The binder covered a varied surface on its target, a xylose isomerase domain-containing protein from Bacillota. One part was formed by loops bearing Ser40, Trp43, His44 and His65, and another by the Gly93 to Pro96 loop with His131 and Trp133. A largely helical patch offered the acids Glu69 and Glu73, polar Gln98, and hydrophobic Phe68, Val72, Phe99 and Val107.

Target sequence: MSKIAGAQLYTVRDYTKTAEDLRTTLQRIKAMGYTTVQASGLWHIPVEELAGIARSLELGIVITHTPFERFVEDLDGVVRDHHALGCSIAGIGGLPVQFRSSEGYGVFAKQFNAIAEELGKQGLKFSYHNHHWEFEKHGGRLGMDVLLEETNPETFLFTLDTYWVQAGGADPAAWIRKLKGRIEAIHLKDMTIIDQNQIMTEVMEGNLNWPEILQACEETGVKWYLVERDNGPTDAFDSLRISYENLKQVGFV

The starting design was a 64-residue minibinder that met this surface mainly through its N-terminal loop, helix 1 and helix 3.

Starting sequence: KDFPEDYDDDDYDEIGLLMAEGVKIWKATKDKKALLAYFRSQGYTDDAQVLRYFKAYFKMMGNL

Computed backbone of the complex, before any changes:
């Protein structure tokens, strides 16, 4: 099966300030060859309008990032919006710093496991996006291990970010395998060194072990591959285009 | 300032520390005016937005 390359729209967040900006931006992304996207930073656009623009361009919105407080205070709204988008995965971009403790990870896991199970009853899944801080130990356990071990594998998924796993001192391919069955959407984000600094770069332009990463994704049933580059020296649209072209050369569509 | 709809890396640290201080103020005073004055001092002047975000944060974090 051909792997489908998608674009995490956070990459082009500066070009999605209005619905008209979004339409123009999505036209550019479609023209590169992308057929799927992740919605991030787009809740200022009425959901029906967002859905309509994506549908008119034949772009699938396969996952979102939704603010954590909506899960806590407006879960019914989260459900309605995801159904309106035709999107089955409601994601969160990370944790506030106060959760980054032994007790904090435990509280989050308990509360969001319950939220994820409720989403499951509504035909949705929850997905947690890592950074590097989940790879710090608290009471002898990684934050990632608490989240993995204390949540329901059927409804609590992970949006694994390859750059941030590497930045956490861990091996992306090993963690993809460890999370078998728990990753539907992955963030493909590469790392290089410029002037002694770790920087984000285009997929396969940096130093991550892409052959092993992509093999682990295939072995574990990863479905959605979202290209992302949060910041860096390359223009954001050029970044998406370069990464798409590199992925196409290894069999993505 | 408005609270972002999606958080970048700096937002997770900044918002977390901001909200933790808000929890301390609320627990010490139980005074909504004091809470809002703190957030205003940090540039967050939309009181309704502040209270919505604080409520969610406090529900999750108020016992940590």
């Amino acid at each position: 099966m051909s792997k489908i390359a998608g674009a995490q729209l956070y990459t082009v967040r500066d070009y999605t300030k209005t619905a008209e900006d979004l339409r123009t931006t999505l036209q550019r992304i479609k023209a590169m060859g992308y057929t799927t996207v992740q919605a991030s930073g787009l809740w200022h656009i009425p959901v029906e309008e967002l859905a309509g623009i994506a549908r008119s361009l034949e772009l699938g919105i396969v996952i979102t990032h939704t603010p954590f407080e909506r899960f806590v205070e407006d879960l019914d709204g989260v459900v309605r919006d995801h159904h309106a988008l035709g999107c089955s995965i409601a994601g969160i971009g990370g944790l506030p710093v106060q959760f980054r403790s032994s007790e904090g990870y435990g509280v989050f896991a308990k509360q969001f496991n319950a939220i994820a199970e409720e989403l499951g009853k509504q035909g949705l899944k929850f997905s947690y996006h890592n950074h590097h801080w989940e790879f710090e130990k608290h009471g002898g356990r990684l934050g990632m291990d608490v989240l993995l071990e204390e949540t329901n594998p059927e409804t609590f998924l992970f949006t694994l970010d390859t750059y941030w796993v590497q930045a956490g001192g861990a091996d992306p391919a090993a963690w993809i395998r460890k999370l078998k069955g728990r990753i539907e959407a992955i963030h493909l984000k590469d790392m290089t060194i410029i002037d002694q600094n770790q920087i984000m770069t285009e997929v396969m332009e940096g130093n991550l072990n892409w052959p092993e990463i992509l093999q682990a994704c295939e072995e574990t049933g990863v479905k959605w591959y979202l290209v992302e580059r949060d910041n860096g020296p390359t223009d954001a649209f050029d970044s998406l285009r370069i990464s798409y072209e590199n992925l196409k050369q290894v069999g993505f569509v | 300032k408005d609270f972002p709809e999606d958080y970048d890396d700096d937002d997770y640290d900044e918002i977390g520390l901001l909200m933790a201080e808000g929890v301390k103020i609320w627990k010490a005073t139980k005074d909504k005016k004091a809470l809002l004055a703190y957030f205003r001092s940090q540039g967050y002047t939309d009181d309704a937005q502040v209270l919505r975000y604080f409520k969610a944060y406090f529900k999750m974090m108020g016992n940590l």

All structures and binding outcomes here were computed, with no experimental measurements behind them. Each mutant was made from, and compared with, the best design up to that point, called the baseline.

## Mutant 1: D6S+M60Y

The binder's loop residue Asp6 had hydrogen-bonded to target Ser40 and touched His65, while Met60 in helix 3 lay against target Val72, Phe99, Gln111 and Phe112. Predicted binding for D6S+M60Y was far weaker than the baseline's, and the pair was dropped.

No reliable pose emerged. Tyrosine may have been too bulky for the methionine site, or serine too short at position 6, but the effects could not be separated.

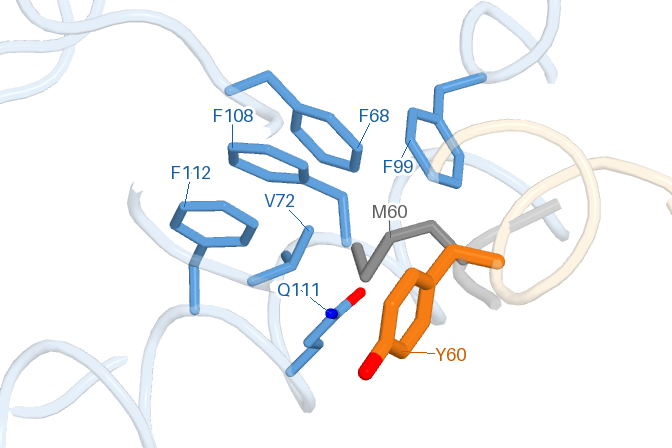
M60Y is shown with target Phe68, Val72, Phe99 and Phe112, with the old side chain gray, the new one orange and target residues blue. These views use one predicted model apiece and draw its polar contacts as dashes; some don't hold up in repeat predictions, and the text doesn't count them.

## Mutant 2: D6E+Y7P

D6E lengthened the binder acid beside target Ser40 and His65, and Y7P removed a loop tyrosine that hydrogen-bonded to target Glu69. The pair was predicted to make the binder neither tighter nor looser, so the baseline stood.

Glu6 hydrogen-bonded to target Gln8, Ser40 and His65 but approached the like charge of Glu228, while Pro7 touched target Gly93. Gains and losses may have cancelled.

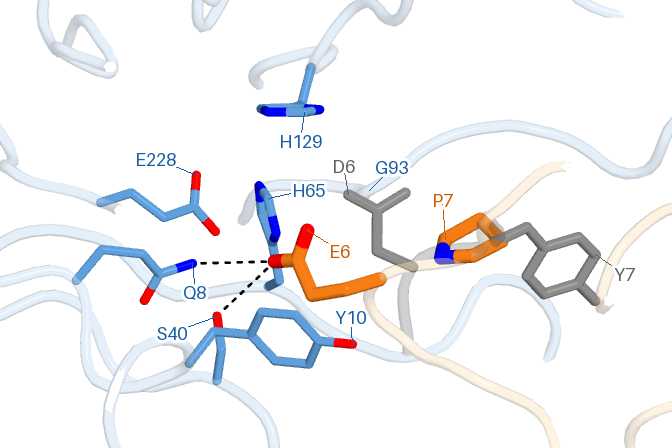
D6E+Y7P is shown near target Gln8, Ser40, His65, Gly93 and Glu228, with the old binder overlaid on the new pose.

## Mutant 3: E5D+M61Y

The binder's loop residue Glu5 had hydrogen-bonded to the backbone of target Trp43 and His44, and Met61 in helix 3 rested on target Gln98 and Phe99. In the model, E5D+M61Y rendered the binder no more or less sticky, and it was not kept.

Asp5 held the backbone bond to target Trp43 and touched Gly41 and Pro67, while Tyr61 stayed on target Phe99. Both seemed adequate substitutes.

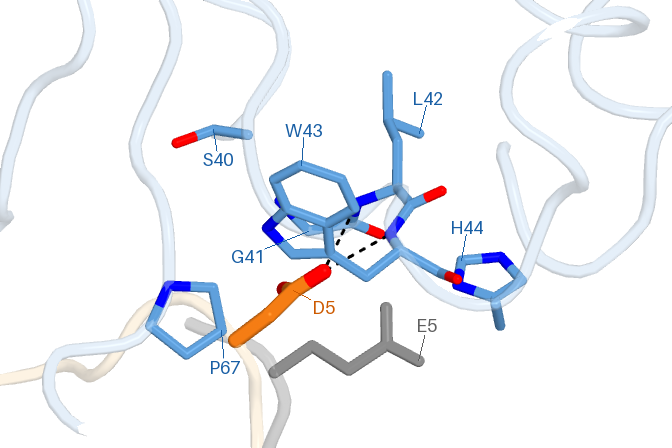
E5D is shown with target Gly41, Trp43, His44 and Pro67.

## Mutant 4: D6T+A56S

D6T replaced the binder aspartate at target Ser40 and His65, and A56S added a hydroxyl where helix 3 met target Glu69 and Val72. According to the model, the pair greatly diminished binding, and it was discarded.

The binder could not be placed with confidence. As in mutant 1, position 6 had lost its acid, a plausible shared cause, although burying a polar serine could also have been costly.

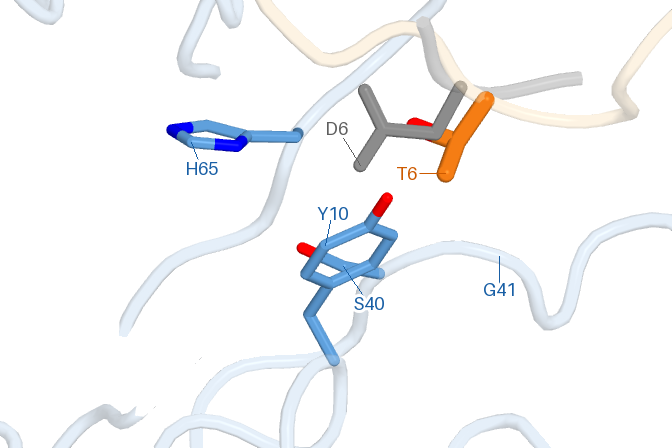
D6T is shown with target Tyr10, Ser40, Gly41 and His65.

## Mutant 5: D8V+D9L

The binder's loop residue Asp8 had only grazed target Tyr10. Its neighbour Asp9, in helix 1, hydrogen-bonded to target His131, touched Trp164 and sat near Asp230. Computed binding for D8V+D9L was much weaker, leaving the baseline unchanged.

There was no dependable pose to explain this. Replacing two acids with hydrophobic residues may have disturbed the start of helix 1 or its polar contact with the target.

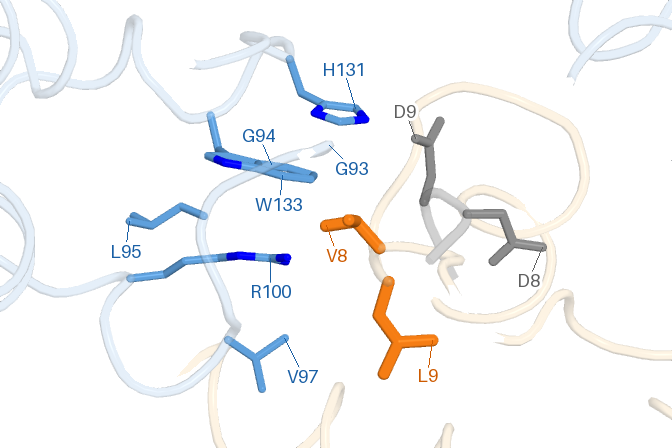
D8V+D9L is shown with target Gly93, Gly94, Arg100, His131 and Trp133.

## Mutant 6: E5W+M61F

Aromatic rings replaced binder Glu5, which had bonded to target Trp43 and His44, and binder Met61, which touched target Gln98 and Phe99. E5W+M61F left the binder about as tight in the prediction and was not adopted.

Trp5 lay against target Gly41 and Trp43 without the backbone bonds, while Phe61 reached target Phe68, Phe99, Val107 and Phe108. Added hydrophobic contact perhaps offset the lost hydrogen bonds.

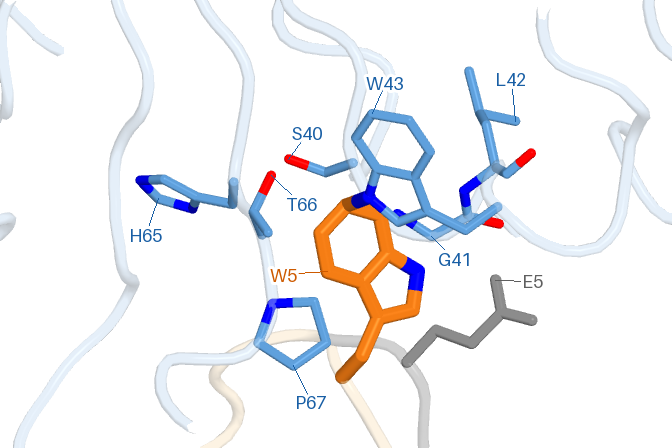
E5W is shown with target Gly41, Trp43, His65 and Pro67.

## Mutant 7: E5D+K59E

E5D shortened the binder acid at target Trp43 and His44. K59E reversed the charge of a helix 3 lysine that touched target Val72 and formed a salt bridge with Glu73. Modelled stickiness was about the same, and the baseline stayed.

Asp5 hydrogen-bonded to target Trp43 and the Gly41 backbone, while Glu59 faced the like charge of target Glu73. Either the salt bridge mattered little or Asp5 compensated.

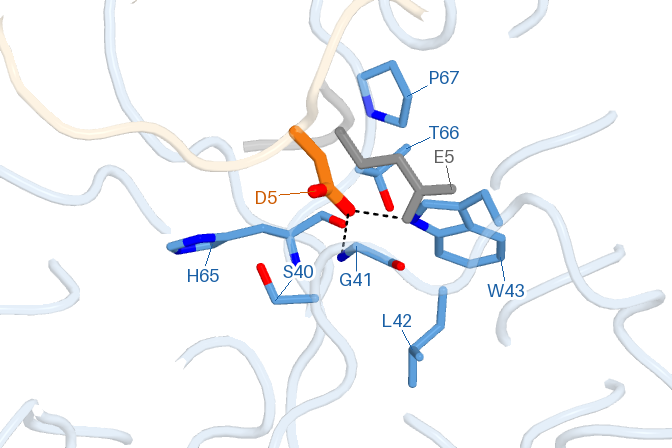
E5D is shown near target Gly41, Trp43, His65 and Pro67, with the old binder overlaid on the new pose.

## Mutant 8: E5V+L64N

E5V removed the binder carboxylate bonded to target Trp43 and His44, and L64N replaced the terminal leucine lying on target Phe99, Glu103 and Val107. From what the model said, the pair likely had no effect on binding, and it was not retained.

Val5 touched only target Trp43, and Asn64 found no lasting partner. Neither original side chain appeared essential.

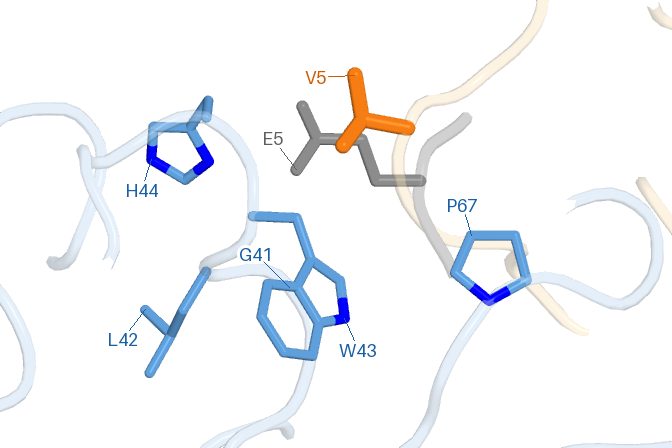
E5V is shown with target Gly41, Trp43, His44 and Pro67.

## Mutant 9: E5D+Y57H

E5D again shortened the binder acid at target Trp43 and His44. Y57H replaced a helix 3 tyrosine that rested on target Pro96 and hydrogen-bonded to Gln98. Predicted binding was far stronger, and this mutant became the baseline.

His57 kept both contacts, added a hydrogen bond to target Glu69, and settled against Phe68 and Glu69. Asp5 bonded to the backbone of target Trp43 and His44 and also to the His44 side chain. Elsewhere, binder Asn63 reached target Val107.

The smaller histidine ring, with two nitrogens available for hydrogen bonding, plausibly suited the space between target Glu69 and Gln98. E5D had brought no gain in two other pairings, which hinted at Y57H, but no mutant isolated it.

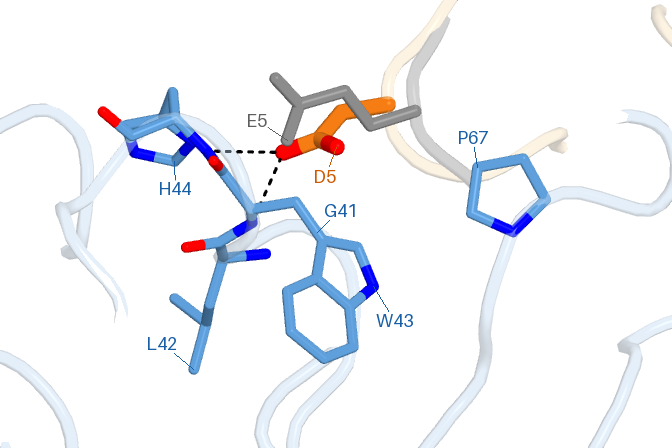
E5D is shown with target Gly41, Leu42, Trp43 and His44.

## Mutant 10: D6E+D8S

In the new baseline's loop, Asp6 touched target Ser40 and His65 without a hydrogen bond, and Asp8 brushed target Tyr10. D6E+D8S was predicted to make a tighter binder, and both mutations were carried forward.

Glu6 gained a hydrogen bond to target His65 and contact with Tyr10, while Ser8 remained marginal. Glutamate's longer reach may have helped, though D6E had given no net gain alongside Y7P, and removing the charge at position 8 could have contributed.

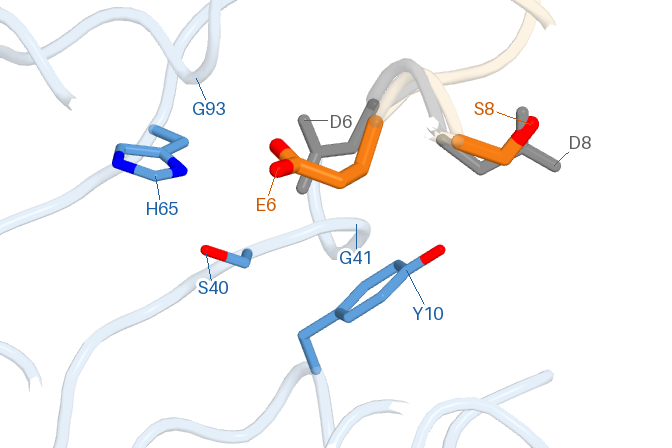
D6E+D8S is shown with target Tyr10, Ser40 and His65.

## Mutant 11: K32I+N63L

The binder's Lys32, in helix 2, had no persistent target contact, while Asn63 in helix 3 touched target Val107. In the calculation, K32I+N63L rendered the binder far less sticky, and it was rejected.

Neither new residue engaged the target steadily, and binder Tyr12 and Leu17 lost contacts with target Val97. These changes did not clearly explain so large a drop, and an effect on the binder's own fold was possible.

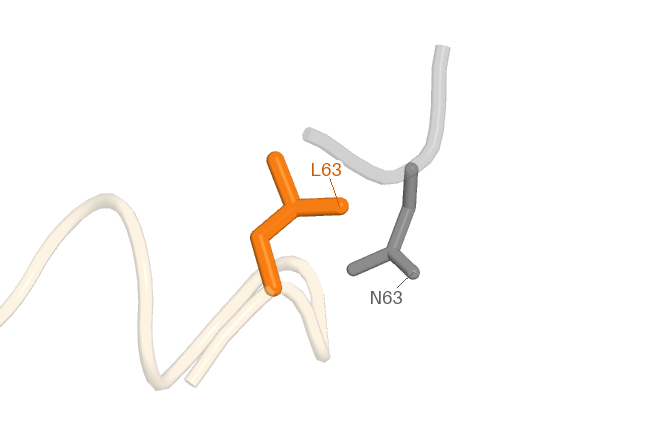
N63L is shown with the old binder overlaid on the new pose and no target residue near enough to draw.

## Mutant 12: D9A+N63L

D9A removed the binder acid bonded to target His131 and close to Asp230, while N63L again replaced the asparagine on target Val107. The model indicated that the pair likely diminished binding, so the baseline held.

Ala9 touched target Trp133 and Trp164, but Leu63 again had no stable contact. Losing the His131 bond, the Val107 contact or both may have outweighed any relief of charge repulsion.

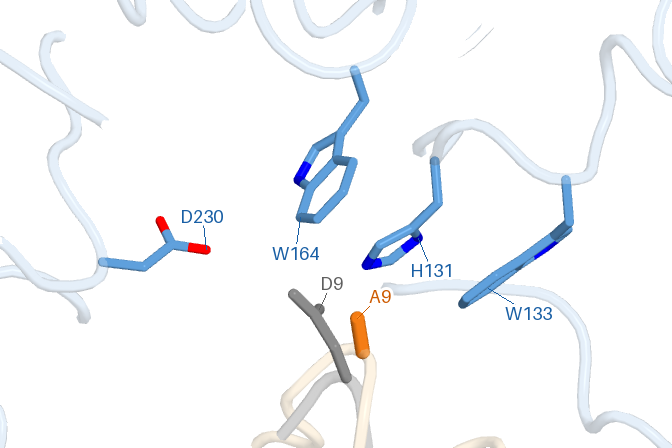
D9A is shown with target His131, Trp133, Trp164 and Asp230.

## Mutant 13: Y7P+D9A

The binder's Tyr7 and Asp9 had hydrogen-bonded to target Glu69 and His131, respectively. Computed binding for Y7P+D9A was on par with that of the baseline, which was retained.

Pro7 made no regular contact, and Ala9 again met target Trp133 and Trp164. Alanine thus seemed tolerable at position 9, making N63L the likelier liability in mutant 12.

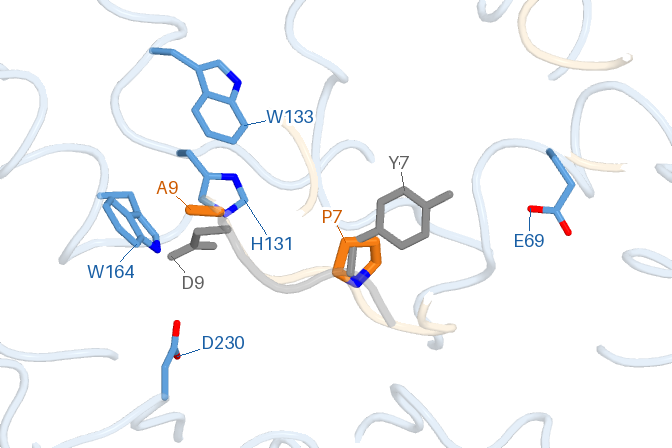
Y7P+D9A is shown with target Glu69, His131, Trp133 and Trp164.

## Mutant 14: D9L+Y12V

D9L replaced the binder aspartate at target His131. Y12V shrank a helix 1 tyrosine that spanned target Gly93 to Pro96, His131 and Trp133 and hydrogen-bonded to the Gly94 backbone. The predicted result was a much looser binder, which was set aside.

Leu9 lay against target His131, Trp133 and Trp164, but Val12 reached only target Gly94 and Pro96. Valine probably could not replace a flat ring on that loop, although D9L had also been present in mutant 5 and might have shared the blame.

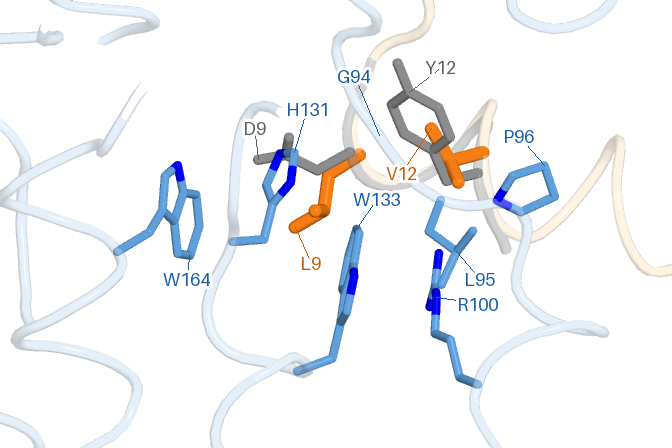
D9L+Y12V is shown with target Gly94, Pro96, His131, Trp133 and Trp164.

## Mutant 15: D5N+N63W

D5N neutralized the binder acid bonded to target Trp43 and His44, and N63W enlarged the residue on target Val107. As modelled, the pair left the binder much less sticky, and it was not kept.

The pose shifted, with Asn5 moving to target His65, Thr66 and Pro67 and Trp63 finding no steady contact. Binder Tyr7 and Asp9 lost their hydrogen bonds to the target. Uncharged residues had been tolerated at position 5 in the starting design, so N63W was a reasonable suspect, but either mutation could have contributed.

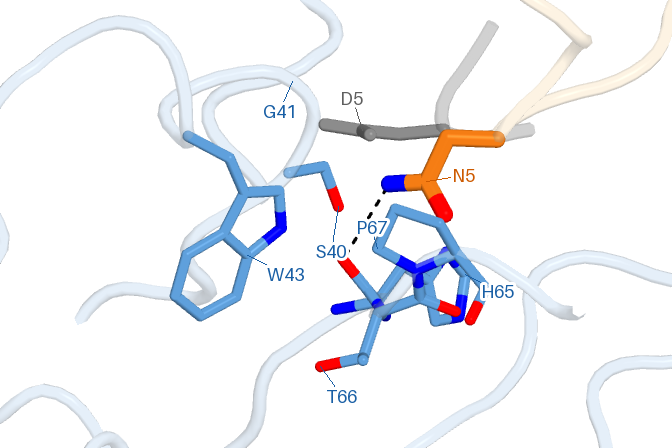
D5N is shown near target Trp43, His65, Thr66 and Pro67, with the old binder overlaid on the new pose.

## The resulting design

Mutant 10 was the best design overall. It carried E5D+D6E+D8S+Y57H and was predicted to bind far more strongly than the start, with a confidently modelled interface.

Final sequence: KDFPDEYSDDDYDEIGLLMAEGVKIWKATKDKKALLAYFRSQGYTDDAQVLRYFKAHFKMMGNL

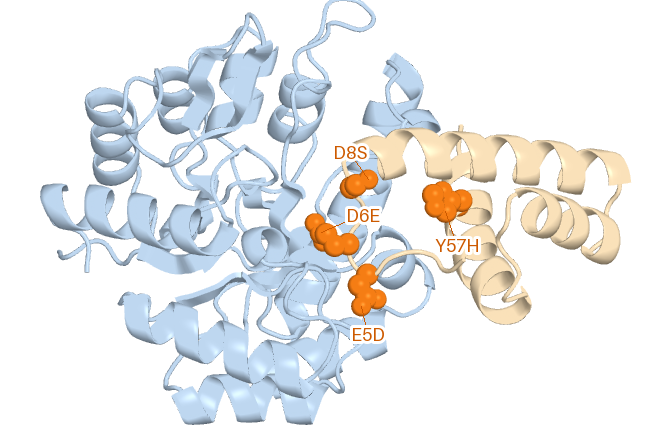
The whole final complex is shown with the target pale blue, the binder pale orange and side chains differing from the start as orange spheres.

## What this target wanted from a binder

In the binder's N-terminal loop, the predictions favored aspartate at position 5 against target Trp43 and His44, and glutamate at 6 reaching target His65, accompanied by serine at 8. Positions 5 and 7 tolerated some variety. In helix 1, they favored keeping the aromatic Tyr12 across the target's Gly93 to Pro96 loop, with aspartate or alanine at 9. The salt bridge from binder Asp13 to target Arg100 persisted but was never tested.

In helix 3, the favored arrangement placed a compact, hydrogen-bonding His57 between target Glu69 and Gln98, a small Ala56 against target Val72, and a flexible, hydrophobic Met60 among the target's phenylalanines. Position 61 accepted methionine or an aromatic ring, and position 63 was best left as asparagine.

The predictions argued against serine or threonine at binder position 6, leucine at 9, and large hydrophobic residues at 63, each a recurring feature of poorer mutants. D5N, D8V, Y12V, K32I, A56S and M60Y each appeared in a single large predicted loss. Because every mutation came paired with another, these preferences remained inferences.